Scientist: The target is a nucleotidyltransferase domain-containing protein from Rhodoferax, possibly just one domain of it.

Target sequence: MKYGLPDHTVNQICAVLAQYPQVERAVLYGSRAKGNFKPGSDIDLTLHGLDLTQKLCNSIAEALDDLLLPYSIDLSVFAKLHHPELEAHIQRVGMVFFERDGRDL

Starting minibinder sequence: SRRMRRLEQAAAEVARGKEELAEIHREIARVEAGPASRRRDELVEELQGKSREIRKALLEPLRELELARQAAQ

Every structure here, and every gain, loss or tie, is a computational estimate rather than a measurement.

Take Arg52→Asn + Arg63→Val in the binder's second helix. Arg52 forms a salt bridge with target Glu62, and Arg63 rests on target Pro70. Is this variant predicted to bind better, worse or the same as the starting design?

Colleague: Far worse, with no reliable bound arrangement. Asparagine cannot keep the salt bridge, and valine is short and poorly suited to helices, but either mutation could be responsible.

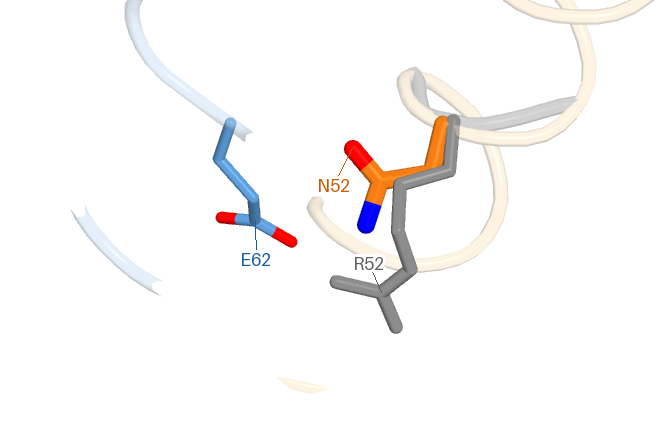
Arg52→Asn near target Glu62, overlaid on the earlier design's pose, with the old side chain gray, the new one orange and target residues blue. Here and below, any dashes link polar atoms that lie close in one sampled model; the text goes by what most predictions agree on, which may be fewer bonds.

Scientist: With Arg63→Met alone, again replacing the residue on target Pro70, is the binder expected to attach better?

Colleague: Yes, and this becomes the running best. Met63 touches both Pro70 and Tyr71 of the target. A flexible, nonpolar chain probably suits these two loop rings better than a charged one.

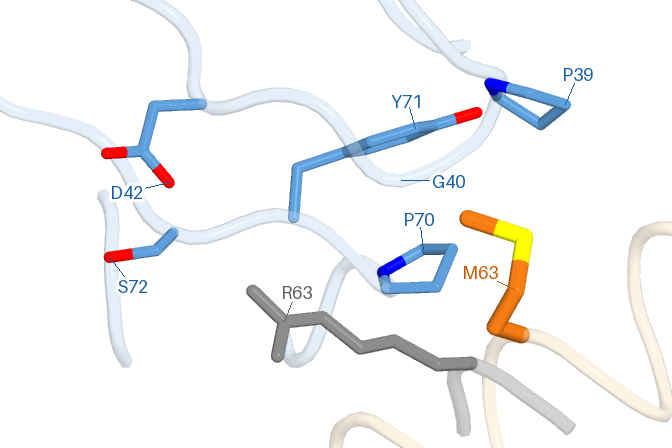
Arg63→Met with target Pro39, Gly40, Pro70 and Tyr71.

Scientist: Binder Arg55 pairs with target Glu62 and Asp66 and lies against Asp65 and Leu68. Is Arg55→Trp a stronger or weaker predicted binder than the running best?

Colleague: Much weaker, and its placement is uncertain. Tryptophan gives up both salt bridges, and its rigid double ring may be too bulky here.

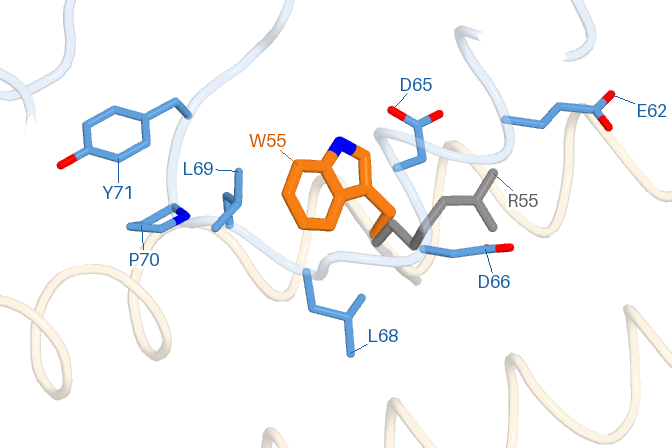
Arg55→Trp with target Glu62, Asp65, Asp66 and Leu68.

Scientist: His25, in the binder's first helix, only grazes target Asp66, while Met63 covers target Pro70 and Tyr71. Does His25→Arg + Met63→Arg help or hurt in the predictions?

Colleague: It hurts. Arg25 gains a salt bridge to target Asp66, and Arg63 touches Pro70 and hydrogen-bonds to its backbone, but the Tyr71 contact goes. Since methionine already beat arginine at 63, that reversal is the likelier cause.

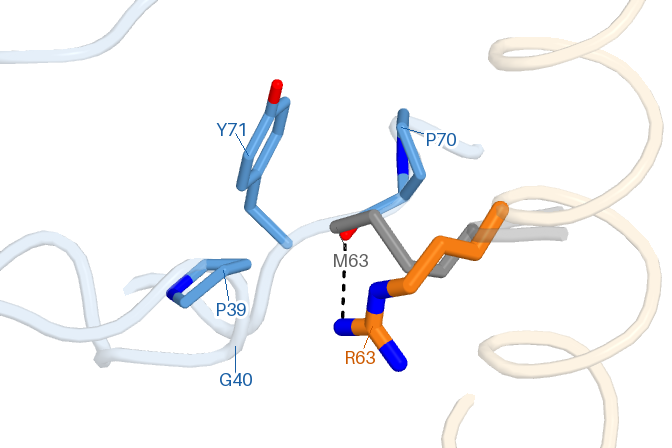
Met63→Arg with target Pro39, Gly40, Pro70 and Tyr71.

Scientist: Binder Leu62 sits on target Leu68 and Pro70, and Arg55 bridges to target Glu62 and Asp66. Can Arg55→Trp + Leu62→Phe be regarded as beneficial for modelled binding?

Colleague: No, it is highly detrimental, and no dependable complex emerges. Trp55 does that by itself, so all we learn about Phe62 is that it offers no rescue.

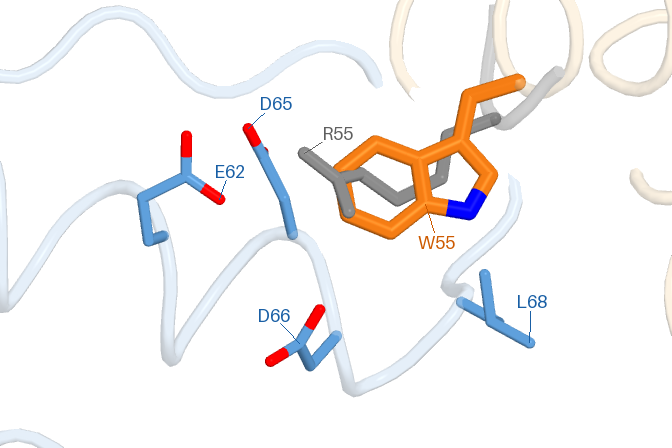
Arg55→Trp overlaid on the earlier design's pose, with target Glu62, Asp65, Asp66 and Leu68.

Scientist: Toward the binder's C-terminus, Glu66 leans on target Pro70 and Gln70 brushes target Met1 and Pro6. Is Glu66→Leu + Gln70→Leu predicted to be better, worse or the same?

Colleague: Far worse, without a trustworthy pose. This edge of the site may favor a polar residue at binder position 66, though the paired mutations leave that open.

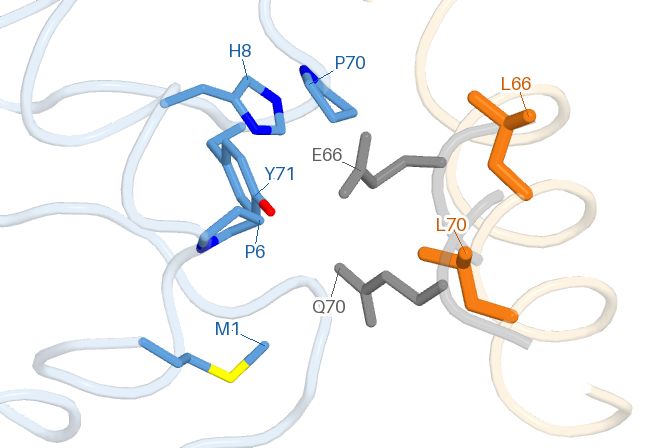
Glu66→Leu + Gln70→Leu overlaid on the earlier design's pose, with target Met1, Pro6, His8 and Pro70.

Scientist: In the first helix, Leu21 touches target Leu68, and His25 is just within reach of target Asp66. After Leu21→Phe + His25→Arg, is the binder expected to attach better?

Colleague: Yes, and both mutations enter the running best. Phe21 spans target Asp66 and Leu68, while Arg25 forms salt bridges with target Glu62 and Asp66. Binder Arg55 loses its bridge to Asp66 and gains hydrogen bonds to the backbone of target Asp65 and Tyr71. A broader ring and a positive charge facing an acidic helix are both plausible gains, but neither is isolated.

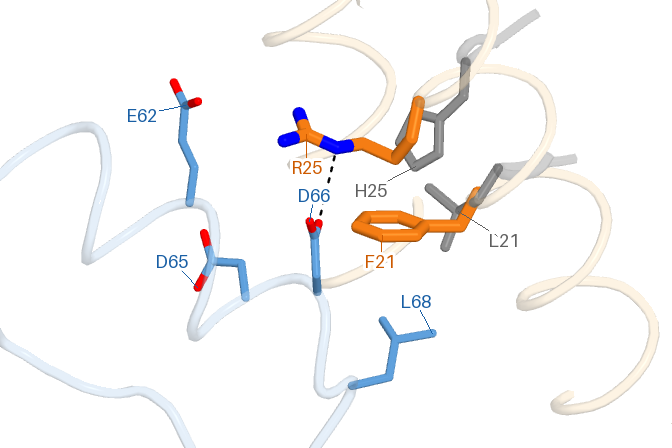
Leu21→Phe + His25→Arg with target Glu62, Asp65, Asp66 and Leu68.

Scientist: Leu59, in the binder's second helix, nestles against target Pro70 and Tyr71. Is Leu59→Ala a stronger or weaker predicted binder?

Colleague: Weaker. Alanine scarcely reaches Pro70 and leaves Tyr71 altogether. Binder Glu66 trades target Pro70 for Pro6 and a hydrogen bond to His8, which apparently cannot replace leucine's nonpolar packing.

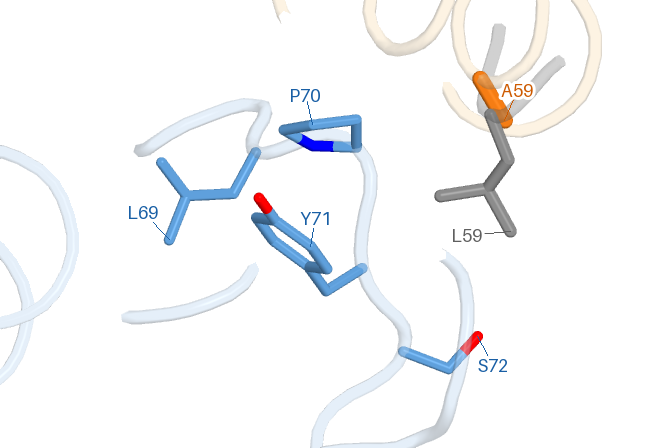
Leu59→Ala with target Leu69, Pro70, Tyr71 and Ser72.

Scientist: Binder Arg55 now has its two backbone hydrogen bonds, a salt bridge to target Asp65 and contact with Leu68. Binder Glu66 rests on target Pro70. Does Arg55→Ser + Glu66→Ser help or hurt predicted binding?

Colleague: It hurts badly, leaving no credible docked structure. Serine is polar but probably too short to reach these partners. The two losses cannot be separated.

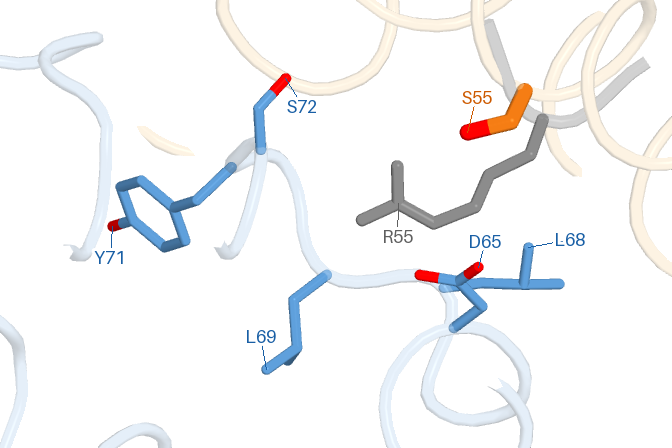
Arg55→Ser overlaid on the earlier design's pose, with target Asp65, Leu68, Leu69 and Tyr71.

Scientist: Binder Phe21 lies across target Asp66 and Leu68. Does Phe21→Trp count as beneficial in the predictions?

Colleague: No, it makes little difference, so Phe21 stays. Tryptophan keeps both contacts, adds target Asp65 and hydrogen-bonds to Asp66. There seems to be room for either ring, and the contacts don't explain why the additions bring no gain.

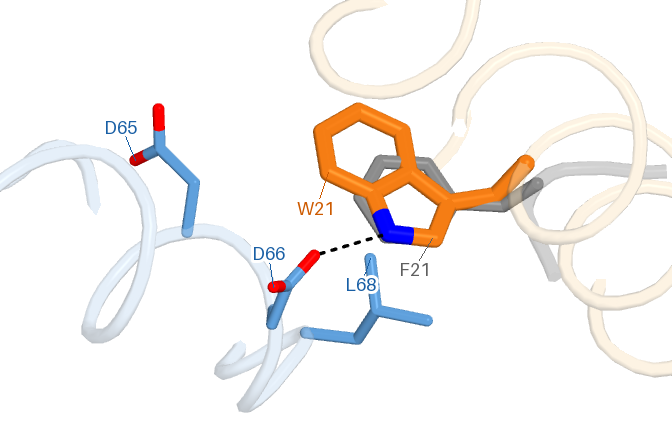
Phe21→Trp with target Asp65, Asp66 and Leu68.

Scientist: Arg55→Met + Leu58→Met replaces the binder residue bonded to target Asp65 and Tyr71, plus a nearby one with no consistent target contact. Is predicted binding better, worse or the same?

Colleague: Worse. Met55 retains only target Leu68, Met58 just skims it, and binder Leu62 loses it. Methionine has much of arginine's reach but no hydrogen-bond donor in its side chain, so the missing polar links are a reasonable suspect.

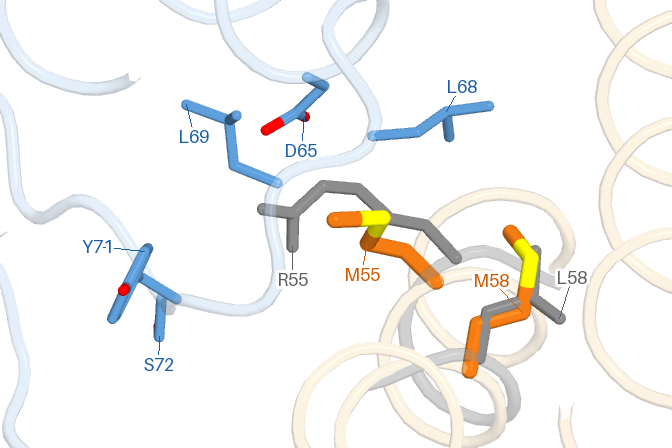
Arg55→Met + Leu58→Met with target Asp65, Leu68, Leu69 and Tyr71.

Scientist: Binder Met63 covers target Pro70 and Tyr71, and binder Gln70 lightly touches target Met1, Pro6 and Tyr71. Is attachment expected to improve after Met63→Leu + Gln70→Met?

Colleague: No, it is about as before, and neither is kept. Leu63 contacts target Gly40 and Pro70, Met70 settles on target Met1 and Pro6, and binder Glu66 gains a hydrogen bond to target His8. Leucine may be an adequate substitute at 63, or gains elsewhere may mask the loss of Tyr71.

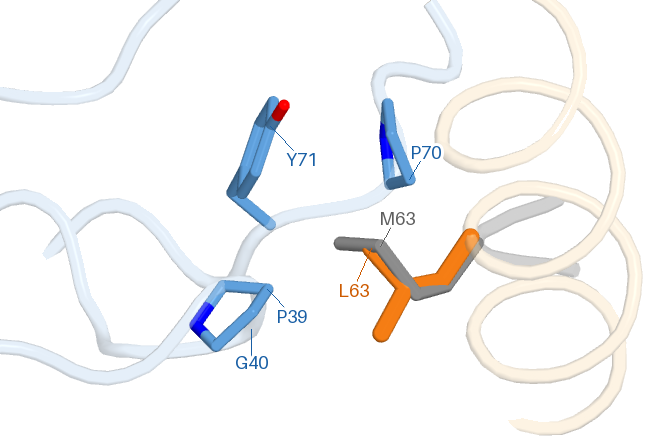
Met63→Leu with target Pro39, Gly40, Pro70 and Tyr71.

Scientist: Is Leu58→Ile + Met63→Val a stronger or weaker predicted binder? Leu58 has no regular target partner, while Met63 has Pro70 and Tyr71.

Colleague: Much weaker. Ile58 reaches target Leu68, but Val63 keeps only Pro70, and binder Leu59 also loses Tyr71. Binder Arg55 exchanges its backbone hydrogen bonds for salt bridges to target Glu62 and Asp66, and binder Arg52 pairs with Glu62 too. Those extra charge pairs seem a poor trade for the hold on the loop. Both new residues also branch close to the backbone, which helices tend to disfavor.

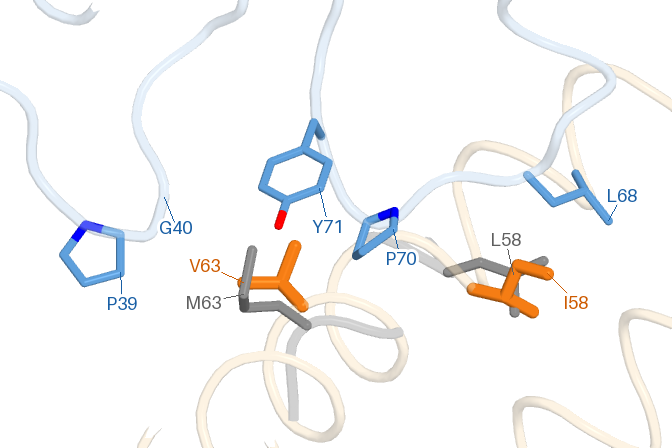
Leu58→Ile + Met63→Val with target Gly40, Leu68, Pro70 and Tyr71.

Scientist: Phe21→Ile + Glu66→Leu changes the binder's ring over target Asp66 and Leu68, and its glutamate beside target Pro70. Does that help or hurt in the predictions?

Colleague: It hurts severely, and the binder has no convincing position. Both variants containing Leu66 behave this way, which casts suspicion on it, though losing the ring at 21 may contribute.

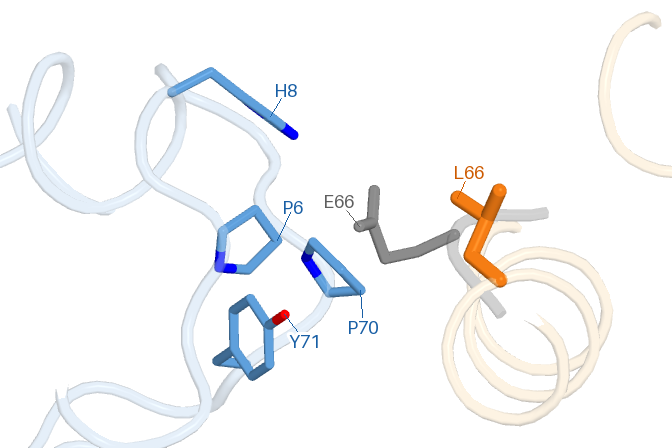
Glu66→Leu overlaid on the earlier design's pose, with target Pro6, His8, Pro70 and Tyr71.

Scientist: Can Arg55→Tyr + Leu62→Phe be considered beneficial for modelled binding? Arg55 bonds to target Asp65 and Tyr71, and Leu62 contacts target Leu68 and Pro70.

Colleague: No, it is strongly detrimental, and the binder shifts. Tyr55 lands on target Pro70, and Phe62 on target Leu69, Pro70 and Tyr71. Binder Leu59 and Met63 leave Pro70 for target Pro39 and Pro6 respectively, and Phe21 loses target Asp66. The two large rings may not fit the original arrangement.

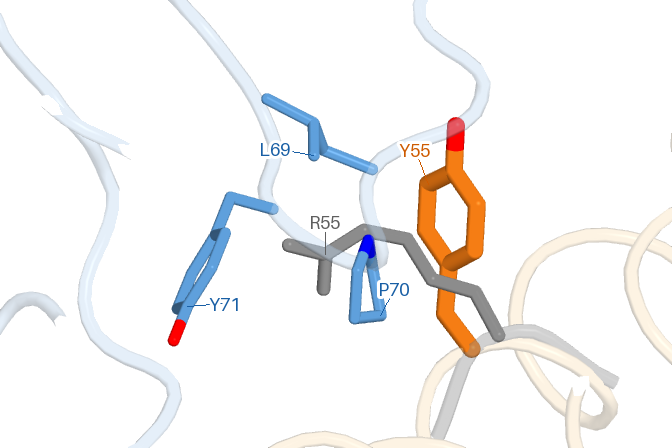
Arg55→Tyr with target Leu69, Pro70 and Tyr71, with the old binder overlaid on the new pose.

Scientist: Arg3, early in the binder's first helix, makes no lasting target contact, whereas Arg55 holds target Asp65, Leu68 and Tyr71. Is Arg3→Glu + Arg55→His predicted to be better, worse or the same?

Colleague: Better, so both join the running best. His55 lies against target Leu68 and hydrogen-bonds to the backbone of Leu69. Binder Phe21 adds target Asp65 and binder Gln48 meets target Glu62, although binder Leu62 loses Leu68. Histidine's compact ring may preserve backbone bonding without crowding. Glu3 makes no steady contact either, but could affect helix stability or overall charge, so the credit stays with the pair.

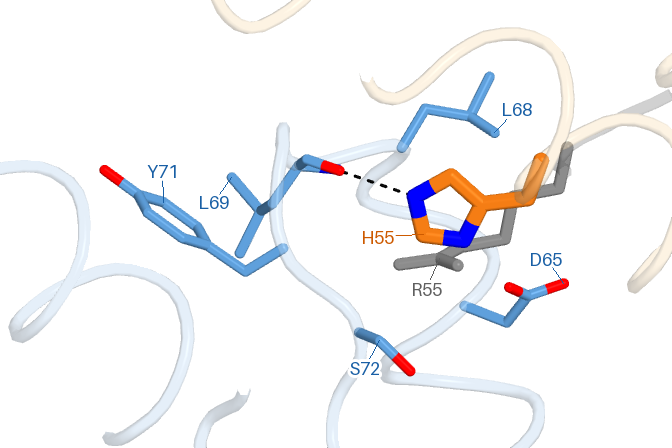
Arg55→His with target Asp65, Leu68, Leu69 and Tyr71.

Scientist: Which design is best overall?

Colleague: That last variant, with Arg3→Glu + Leu21→Phe + His25→Arg + Arg55→His + Arg63→Met. It has a confidently modelled interface and is predicted to bind far better than the start.

Final sequence: SREMRRLEQAAAEVARGKEEFAEIRREIARVEAGPASRRRDELVEELQGKSREIHKALLEPLMELELARQAAQ

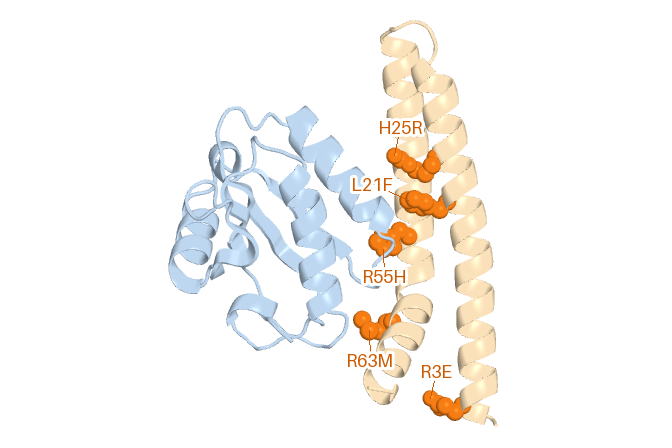
The whole final complex, with the target pale blue, the binder pale orange and side chains that differ from the start as orange spheres.

Scientist: What does this target want from a binder?

Colleague: The predictions favor nonpolar cover for the target loop from Leu68 to Tyr71. Binder Leu59 and Met63 cover Pro70 and Tyr71, Leu62 adds to Pro70, and Lys18 and an aromatic ring at 21 cover Leu68. At the target's acidic helix, they favor Arg25 facing Glu62 and Asp66, a gain seen together with Phe21. Binder position 55 does best with a side chain that can touch Leu68 and hydrogen-bond to the target backbone, as histidine and arginine do. Binder Glu66, beside target Pro70 and His8, is worth keeping, although it is only ever changed in pairs.

They disfavor tryptophan at binder position 55, alanine at 59 and a return to arginine at 63. On the less certain evidence of paired mutations, they also disfavor serine, methionine or tyrosine at 55, phenylalanine at 62, valine at 63, and leucine or serine at 66. Added salt bridges do not appear to make up for a looser hold on the target loop.